# Fitting a minibinder to a DUF1488 family protein

This site on a DUF1488 family protein from Rhodobacterales poses a mixed chemical problem. Nonpolar side chains lie among charged groups and exposed backbone, spread over helices, strands and loops. A binder must cover the greasy patches while giving polar groups partners to replace the water they lose.

Target sequence: MLPVKLDVQGRDVVQGAYRIETDAGRVLVPECLMEGLRPGERPSHQEAYEWIAAHSRQICRAIETLTAGRPPRPPYDLITLLHLAE

Starting minibinder, 88 residues: SNVNYFGMAEADAQELIKLIERGDPEKVVKLAKSLGETPKQLLWRMKLALQQMGDKKGLKELKKMEELVDEYEGAQEEEFEKLFEEFN

Here is the predicted structure of the unmutated complex.
């Protein structure tokens, strides 16, 4: 399995998620996956980008699972597929 | 009638809807813990379901509940920290 490039587009402030473009499609990665936050806190952009980079293989695997029409393994089943590539 | 609740059993989703309508963050937190999730993760699942249904009123109520849960959990953490400070 080859790694997929994750192109972080920015934060959706209203939804509390990061929009990511990939070769397989566009997804939302929710901030609630990004652990270690106190109640009411949101990750900084740096914390979020570091978390996404550190979990890039799991995110890519989840995207592949979503494009195949199956739910990813928790907690990555919280990732939302916005648009399928192609 | 085949509503996708994004990993929630229908009974749990229906209970969560009622708790959101009532504005009861303590019970939302308890429900999330009983399901092995954080309240924010559980509310994210409900957000996805409400978006798929196009339920704009439900989404507004959900946003209010997200704020109530943050306030409730913040108050609980502050009380816990004060108790530990009193013992030290």
């Amino acid at each position: 399995m080859l790694p997929v490039k994750l192109d972080v587009q920015g934060r959706d402030v209203v939804q509390g998620a990061y929009r990511i473009e990939t070769d397989a499609g566009r997804v939302l990665v929710p901030e609630c996956l990004m652990e270690g936050l106190r109640p009411g806190e949101r990750p900084s952009h740096q914390e979020a980008y570091e978390w996404i980079a550190a979990h890039s293989r799991q995110i890519c695997r989840a995207i592949e699972t979503l494009t195949a029409g199956r739910p990813p393994r928790p907690p990555y089943d919280l990732i939302t597929l916005l648009h399928l590539a192609e | 009638s085949n509503v996708n609740y994004f990993g929630m059993a229908e009974a749990d989703a229906q209970e969560l809807i009622k708790l959101i309508e009532r504005g009861d963050p303590e019970k939302v937190v308890k429900l999330a813990k009983s399901l092995g999730e954080t309240p924010k993760q559980l509310l994210w699942r409900m957000k996805l379901a409400l978006q798929q249904m196009g339920d704009k009123k439900g989404l507004k109520e959900l946003k209010k509940m997200e704020e109530l849960v943050d306030e409730y959990e913040g108050a609980q953490e502050e009380e816990f920290e004060k108790l530990f400070e009193e013992f030290n």

All structures and binding changes here come from computational modelling, not from measurement.

The binder's third helix lies across target Gln15, Pro30, Cys32 and Leu78, and its fourth helix meets the target loop from Arg38 to Gly40. Each variant is made from, and compared with, the template, meaning the best design so far. Mutations always refer to binder residues.

## Lys40→Arg/Glu77→Ala

Problem: What follows from Lys40→Arg in helix 3 and Glu77→Ala in helix 4?

Solution: Predicted binding is about the same, so the template stays. Lys40 hydrogen-bonds to the backbone of target Glu41. Arg40 keeps that bond, adds one to the target's Gly40 backbone, and lies against both residues and Cys32. Ala77 still touches target Pro39 but loses the salt bridge to target Arg38. Gain and loss may cancel.

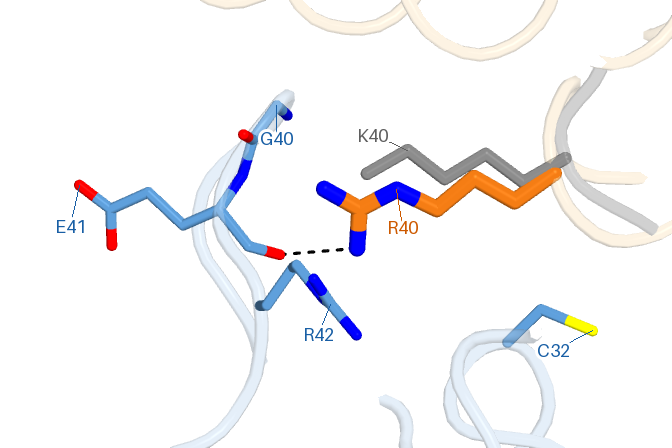
Lys40→Arg, with the old side chain gray, the new one orange, and target Cys32, Gly40, Glu41 and Arg42 blue. Only one of the repeated predictions is pictured each time, with dashes for its possible hydrogen bonds; a bond that most other predictions lack is treated as absent in the text.

## Lys40→Gln/Trp44→Asp

Problem: How does the design fare with Lys40→Gln/Trp44→Asp, both in helix 3?

Solution: It is predicted to bind worse. Trp44 covers target Gln15, Ala17, Pro30, Cys32 and Leu78, and hydrogen-bonds to the Leu78 backbone. A small, charged aspartate probably suits this largely nonpolar patch badly, and Gln40 may miss the lysine's backbone bond. The variant has no reliable modelled placement to confirm either idea.

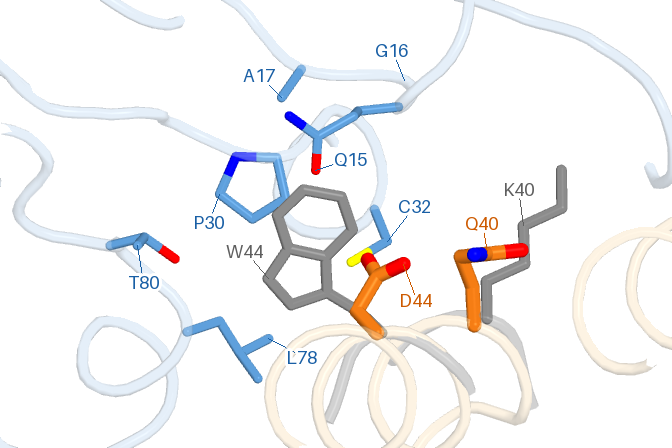
Lys40→Gln/Trp44→Asp laid onto the template's pose, near target Gln15, Pro30, Cys32 and Leu78.

## Met65→Ile/Asp70→Lys

Problem: What does Met65→Ile/Asp70→Lys do in helix 4?

Solution: The result is a poorer predicted binder, whose position on the target is uncertain. In the template, Met65 makes no lasting target contact, while Asp70 rests against target Gly40. Reversing the charge near the loop carrying target Arg38 could be unfavorable, or the branched isoleucine could disturb the binder's own helix.

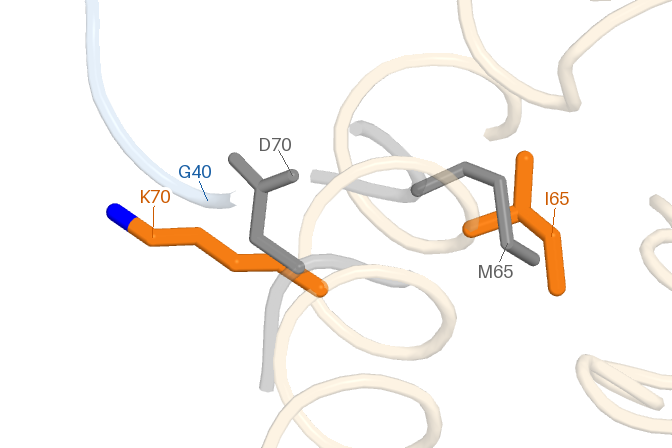
Met65→Ile/Asp70→Lys, shown with target Gly40.

## Lys40→Thr/Glu77→Met

Problem: Does Lys40→Thr/Glu77→Met, one mutation on each contact helix, help or hurt?

Solution: Predicted binding is weaker, and no dependable pose emerges. Threonine is probably too short to reach the backbone of target Glu41 as lysine does, and methionine cannot form glutamate's salt bridge with target Arg38. Lys40→Arg/Glu77→Ala also gives up that bridge, but has extra arginine contacts that may compensate.

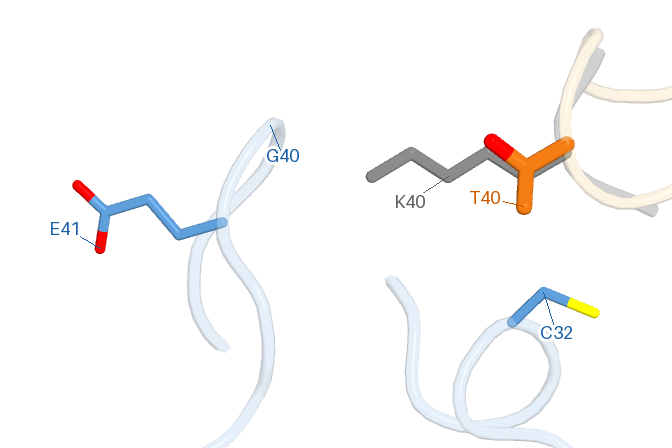
Lys40→Thr beside target Cys32, Gly40 and Glu41.

## Trp44→Ala/Asp70→His

Problem: What is the effect of Trp44→Ala in helix 3 with Asp70→His in helix 4?

Solution: This variant is predicted to bind worse and cannot be placed with confidence. Alanine's methyl group is unlikely to cover target Pro30, Cys32 and Leu78 as tryptophan's rings do. Replacing the aspartate beside target Gly40 may also contribute.

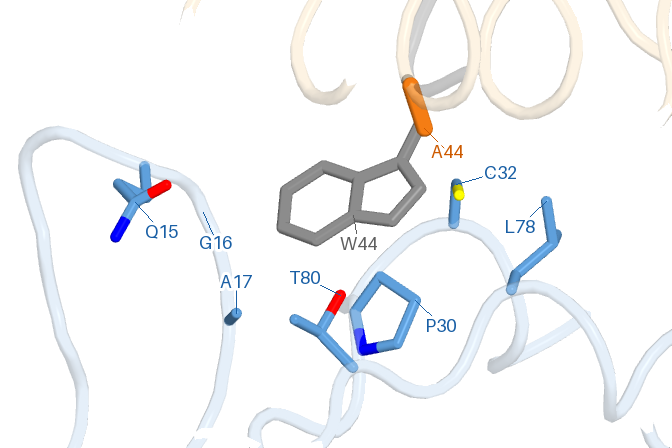
Trp44→Ala overlaid on the template's pose, with target Gln15, Pro30, Cys32 and Leu78.

## Gln41→Tyr/Leu48→Tyr

Problem: What happens when Gln41→Tyr/Leu48→Tyr adds two aromatic rings to helix 3?

Solution: Predicted binding weakens. Binder Gln41 hydrogen-bonds to the backbone of target Cys32 and nestles against Cys32 and Leu78, while Leu48 only grazes target Thr80. The tyrosines' contacts are unresolved, but losing the amide and crowding this face are both plausible costs.

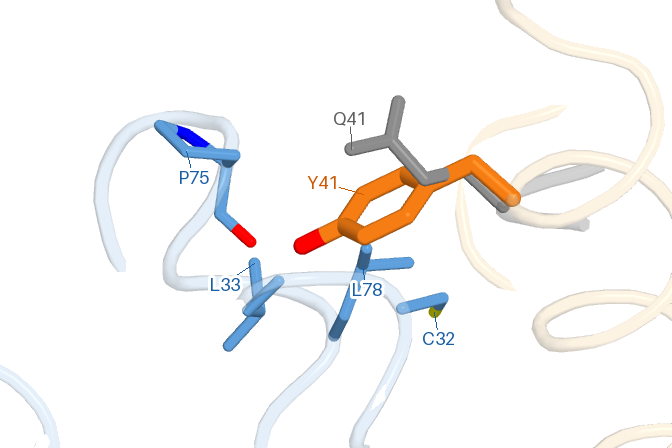
Gln41→Tyr laid onto the template's pose, among target Cys32, Leu33, Pro75 and Leu78.

## Lys47→Phe/Glu73→Ser

Problem: How do Lys47→Phe in helix 3 and Glu73→Ser in helix 4 affect the design?

Solution: They make a poorer predicted binder, with no trustworthy pose. Phenylalanine's side chain cannot donate the hydrogen bond that Lys47 gives to the backbone of target Gln15. Serine also offers less surface than Glu73 to lay against target Pro39. Either loss could matter.

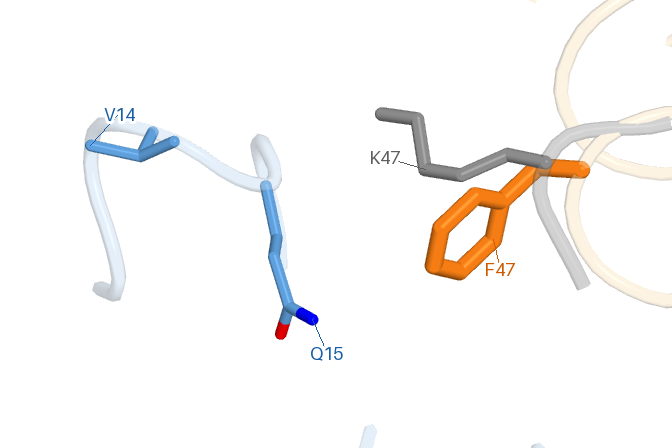
Lys47→Phe next to target Val14 and Gln15.

## Trp44→Tyr/Leu48→Ser

Problem: What comes of Trp44→Tyr/Leu48→Ser, a turn apart on helix 3?

Solution: The variant is predicted to bind better and becomes the template. Tyr44 keeps tryptophan's packing against target Gln15, Pro30, Cys32 and Leu78, though not Ala17, and trades the bond to the Leu78 backbone for one to Gln15. Ser48 brushes target Gln15 instead of Thr80, and binder Asp70 gains a hydrogen bond to the target's Gly40 backbone. A ring with a polar tip plausibly suits a nonpolar patch edged by glutamine, although the two mutations are not tested separately.

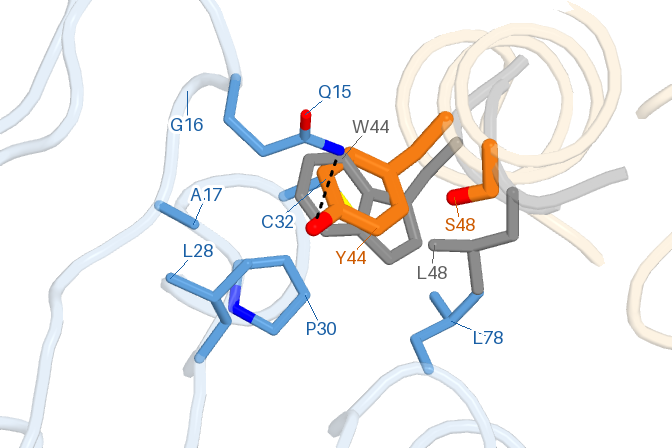
Trp44→Tyr/Leu48→Ser with target Gln15, Ala17, Pro30, Cys32 and Leu78.

## Gln51→Arg/Gly74→Asp

Problem: What if Gln51→Arg/Gly74→Asp adds a charge to each contact helix?

Solution: Predicted binding is weaker. Gln51 hydrogen-bonds to target Gln15, whereas Arg51 only skims target Val14 and Gln15. Binder Tyr44 and Lys47 lose their bonds to that glutamine too, and Tyr44 stops packing against it. Asp74 touches target Pro39 more fully than glycine does, but apparently cannot offset the loss of this network.

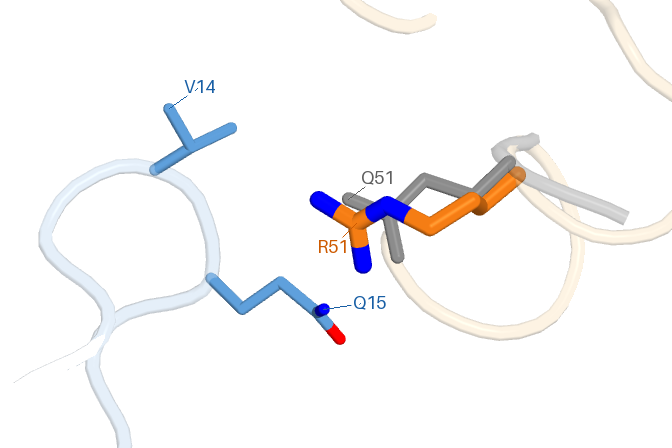
Gln51→Arg beside target Val14 and Gln15.

## Asp70→Arg/Glu73→Asp

Problem: How does Asp70→Arg/Glu73→Asp in helix 4 compare with the template?

Solution: It is predicted to bind far worse. Arg70 still lies against target Gly40 but lacks aspartate's backbone hydrogen bond, while Asp73 preserves the contact with target Pro39. Binder Tyr44 also loses its bond to target Gln15. Arginine cannot stand in for aspartate as a hydrogen-bond acceptor, though the contacts alone may not explain so large a drop.

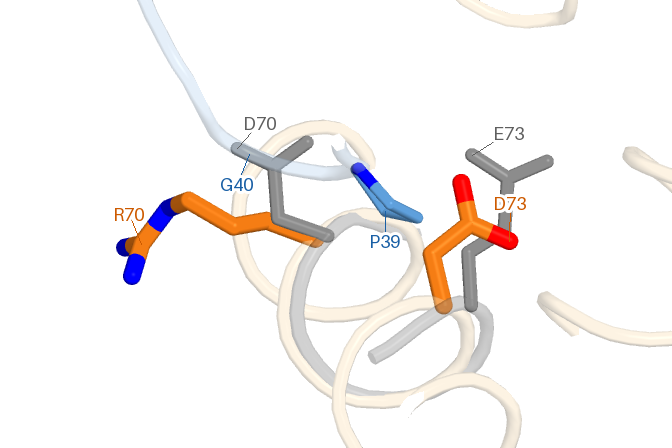
Asp70→Arg/Glu73→Asp at target Pro39 and Gly40.

## Gly74→Ile/Glu77→Gln

Problem: Where does Gly74→Ile/Glu77→Gln, further along helix 4, lead?

Solution: It gives a better predicted binder, which becomes the template. Glycine hardly reaches target Pro39, but Ile74 sits against both Pro39 and Gly40. Gln77 keeps touching that proline while giving up the salt bridge to target Arg38, and binder Asp70 loses its bond to the target backbone. Added nonpolar contact, perhaps with a steadier helix once glycine is gone, seems to outweigh these polar losses.

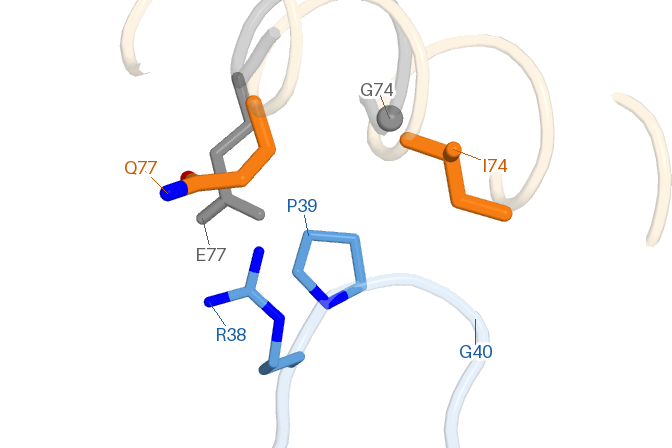
Gly74→Ile/Glu77→Gln along target Arg38, Pro39 and Gly40.

## Tyr44→Trp/Arg45→Pro

Problem: What happens with Tyr44→Trp/Arg45→Pro, at adjacent positions in helix 3?

Solution: Predicted binding is far weaker, with no reliable pose. Arg45 forms a salt bridge with target Asp77 and leans on target Leu78. Proline removes the charge and tends to break helices. It is the likelier cause, since tryptophan fits in the starting design, although losing tyrosine's bond to target Gln15 may add to the cost.

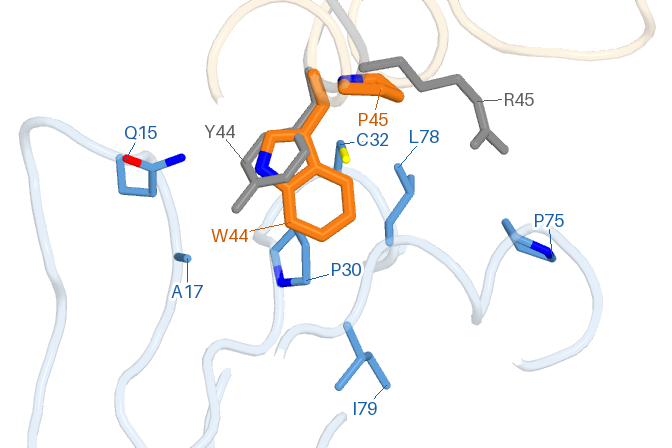
Tyr44→Trp/Arg45→Pro overlaid on the template's pose, near target Gln15, Pro30, Cys32 and Leu78.

## Glu21→Lys/Ile74→Arg

Problem: What do Glu21→Lys in helix 1 and Ile74→Arg in helix 4 do together?

Solution: The design is predicted to bind worse. Binder position 21 has no persistent target contact before or after. Arg74 only grazes target Pro39 and Gly40, where isoleucine fits closely, and Tyr44 loses both its bond and its packing with target Gln15. A long, charged side chain seems a poor match for the proline ring.

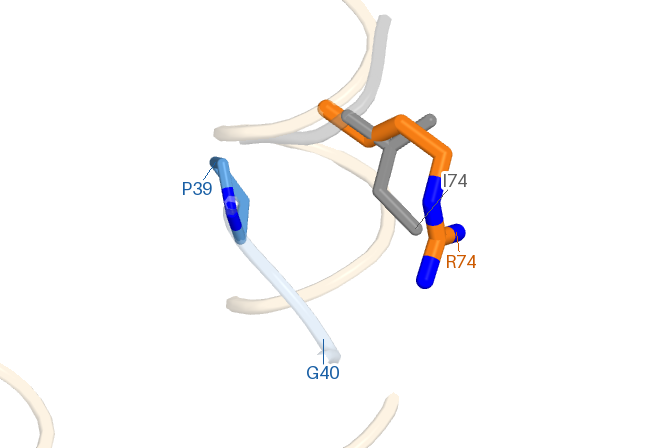
Ile74→Arg beside target Pro39 and Gly40.

## Lys47→Gln/Ser48→Leu

Problem: How does the design respond to Lys47→Gln/Ser48→Leu in helix 3?

Solution: Predicted binding is stronger, and both mutations enter the template. Lys47 bonds to the backbones of target Val14 and Gln15; Gln47 retains only the latter bond. Ser48 has no regular target contact by this stage, whereas the restored leucine settles against target Thr80. Tyr44 loses its packing with target Gln15 but keeps the hydrogen bond. The gain may reflect leucine's added surface, the lower cost of burying a neutral amide, or both. Because Ser48 arrived in a favorable pair, leucine's value may depend on its neighbors.

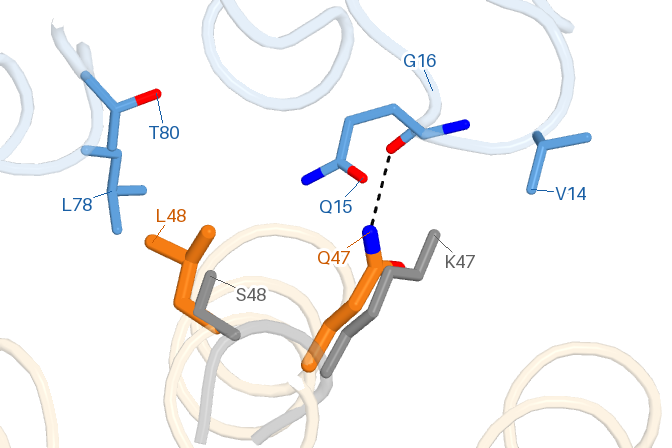
Lys47→Gln/Ser48→Leu with target Val14, Gln15, Leu78 and Thr80.

## Glu73→Arg/Ile74→Trp

Problem: What is the result of Glu73→Arg/Ile74→Trp in helix 4?

Solution: This is a poorer predicted binder. Arg73 maintains glutamate's contact with target Pro39, but Trp74 touches that ring less than isoleucine does. Binder Gln41 loses its bond to the target's Cys32 backbone, and Glu81 its salt bridge to target Arg38. The added bulk or reversed charge may shift the binder.

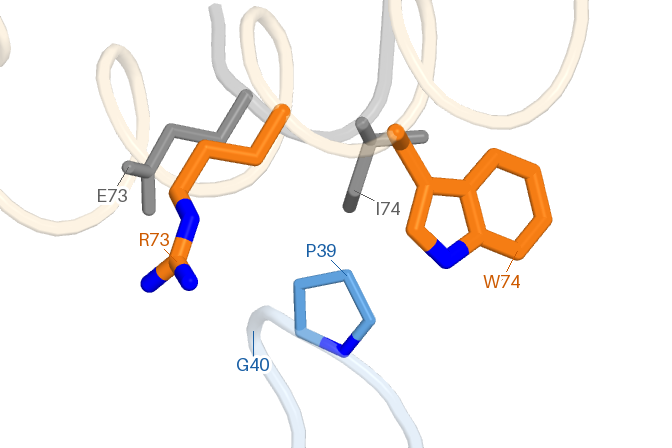
Glu73→Arg/Ile74→Trp near target Pro39 and Gly40.

## Thr38→Phe/Gln51→Leu

Problem: What follows from Thr38→Phe in a binder loop and Gln51→Leu in helix 3?

Solution: The variant is predicted to bind far worse, and its pose changes. Thr38 just brushes target Cys32, whereas Phe38 presses against target Leu33, Trp51, Pro75 and Tyr76. Leu51 loses glutamine's bond to target Gln15 and finds no lasting partner. The new ring may draw the binder toward another patch as a polar anchor is released.

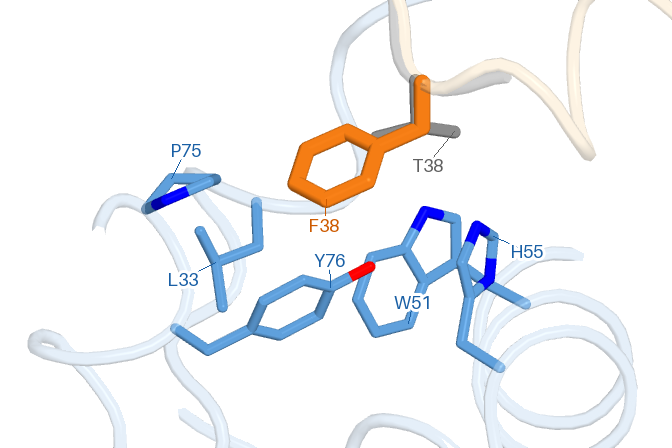
Thr38→Phe, with the template laid onto the new pose, near target Leu33, Trp51, His55, Pro75 and Tyr76.

## Trp44→Tyr/Lys47→Gln/Gly74→Ile/Glu77→Gln

The best design overall is the Lys47→Gln/Ser48→Leu variant, which differs from the start by these four mutations. It is predicted to bind far better than the start, with a confidently modelled interface.

Final sequence: SNVNYFGMAEADAQELIKLIERGDPEKVVKLAKSLGETPKQLLYRMQLALQQMGDKKGLKELKKMEELVDEYEIAQQEEFEKLFEEFN

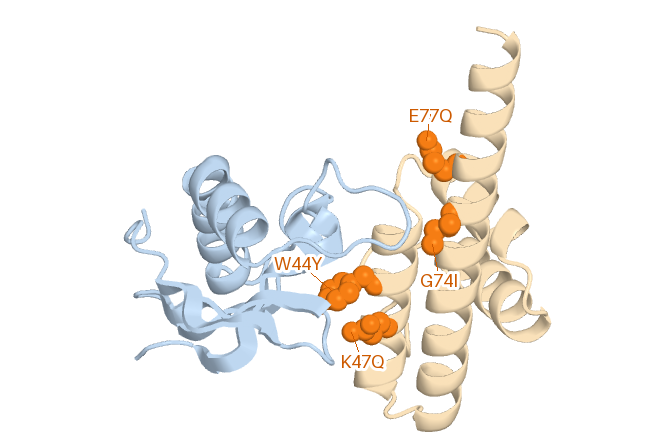
The final complex, with the target pale blue, the binder pale orange, and side chains that differ from the start as orange spheres.

## What this target wants from a binder

On binder helix 3, the predictions favor an aromatic ring with a polar tip, Tyr44, covering target Pro30, Cys32 and Leu78. Its hydroxyl joins the amides of Gln47 and Gln51 in bonding to target Gln15. Binder Gln41 supplies an amide for the target's Cys32 backbone, Arg45 a positive charge for target Asp77, and Leu48 nonpolar surface for target Thr80. Binder position 40 appears to suit a long, basic side chain.

On helix 4, they favor a medium-sized nonpolar residue, Ile74, flanked by Glu73 and Gln77 around target Pro39. Asp70 stays beside target Gly40, and Glu81 pairs with target Arg38, while a charge at binder position 77 appears dispensable.

Because the mutations come in pairs, each preference is an inference. The predictions argue against a small residue at binder position 44, proline within helix 3, loss of the amide at 41 or 51, positive charge at 70, and charged or very bulky side chains at 74.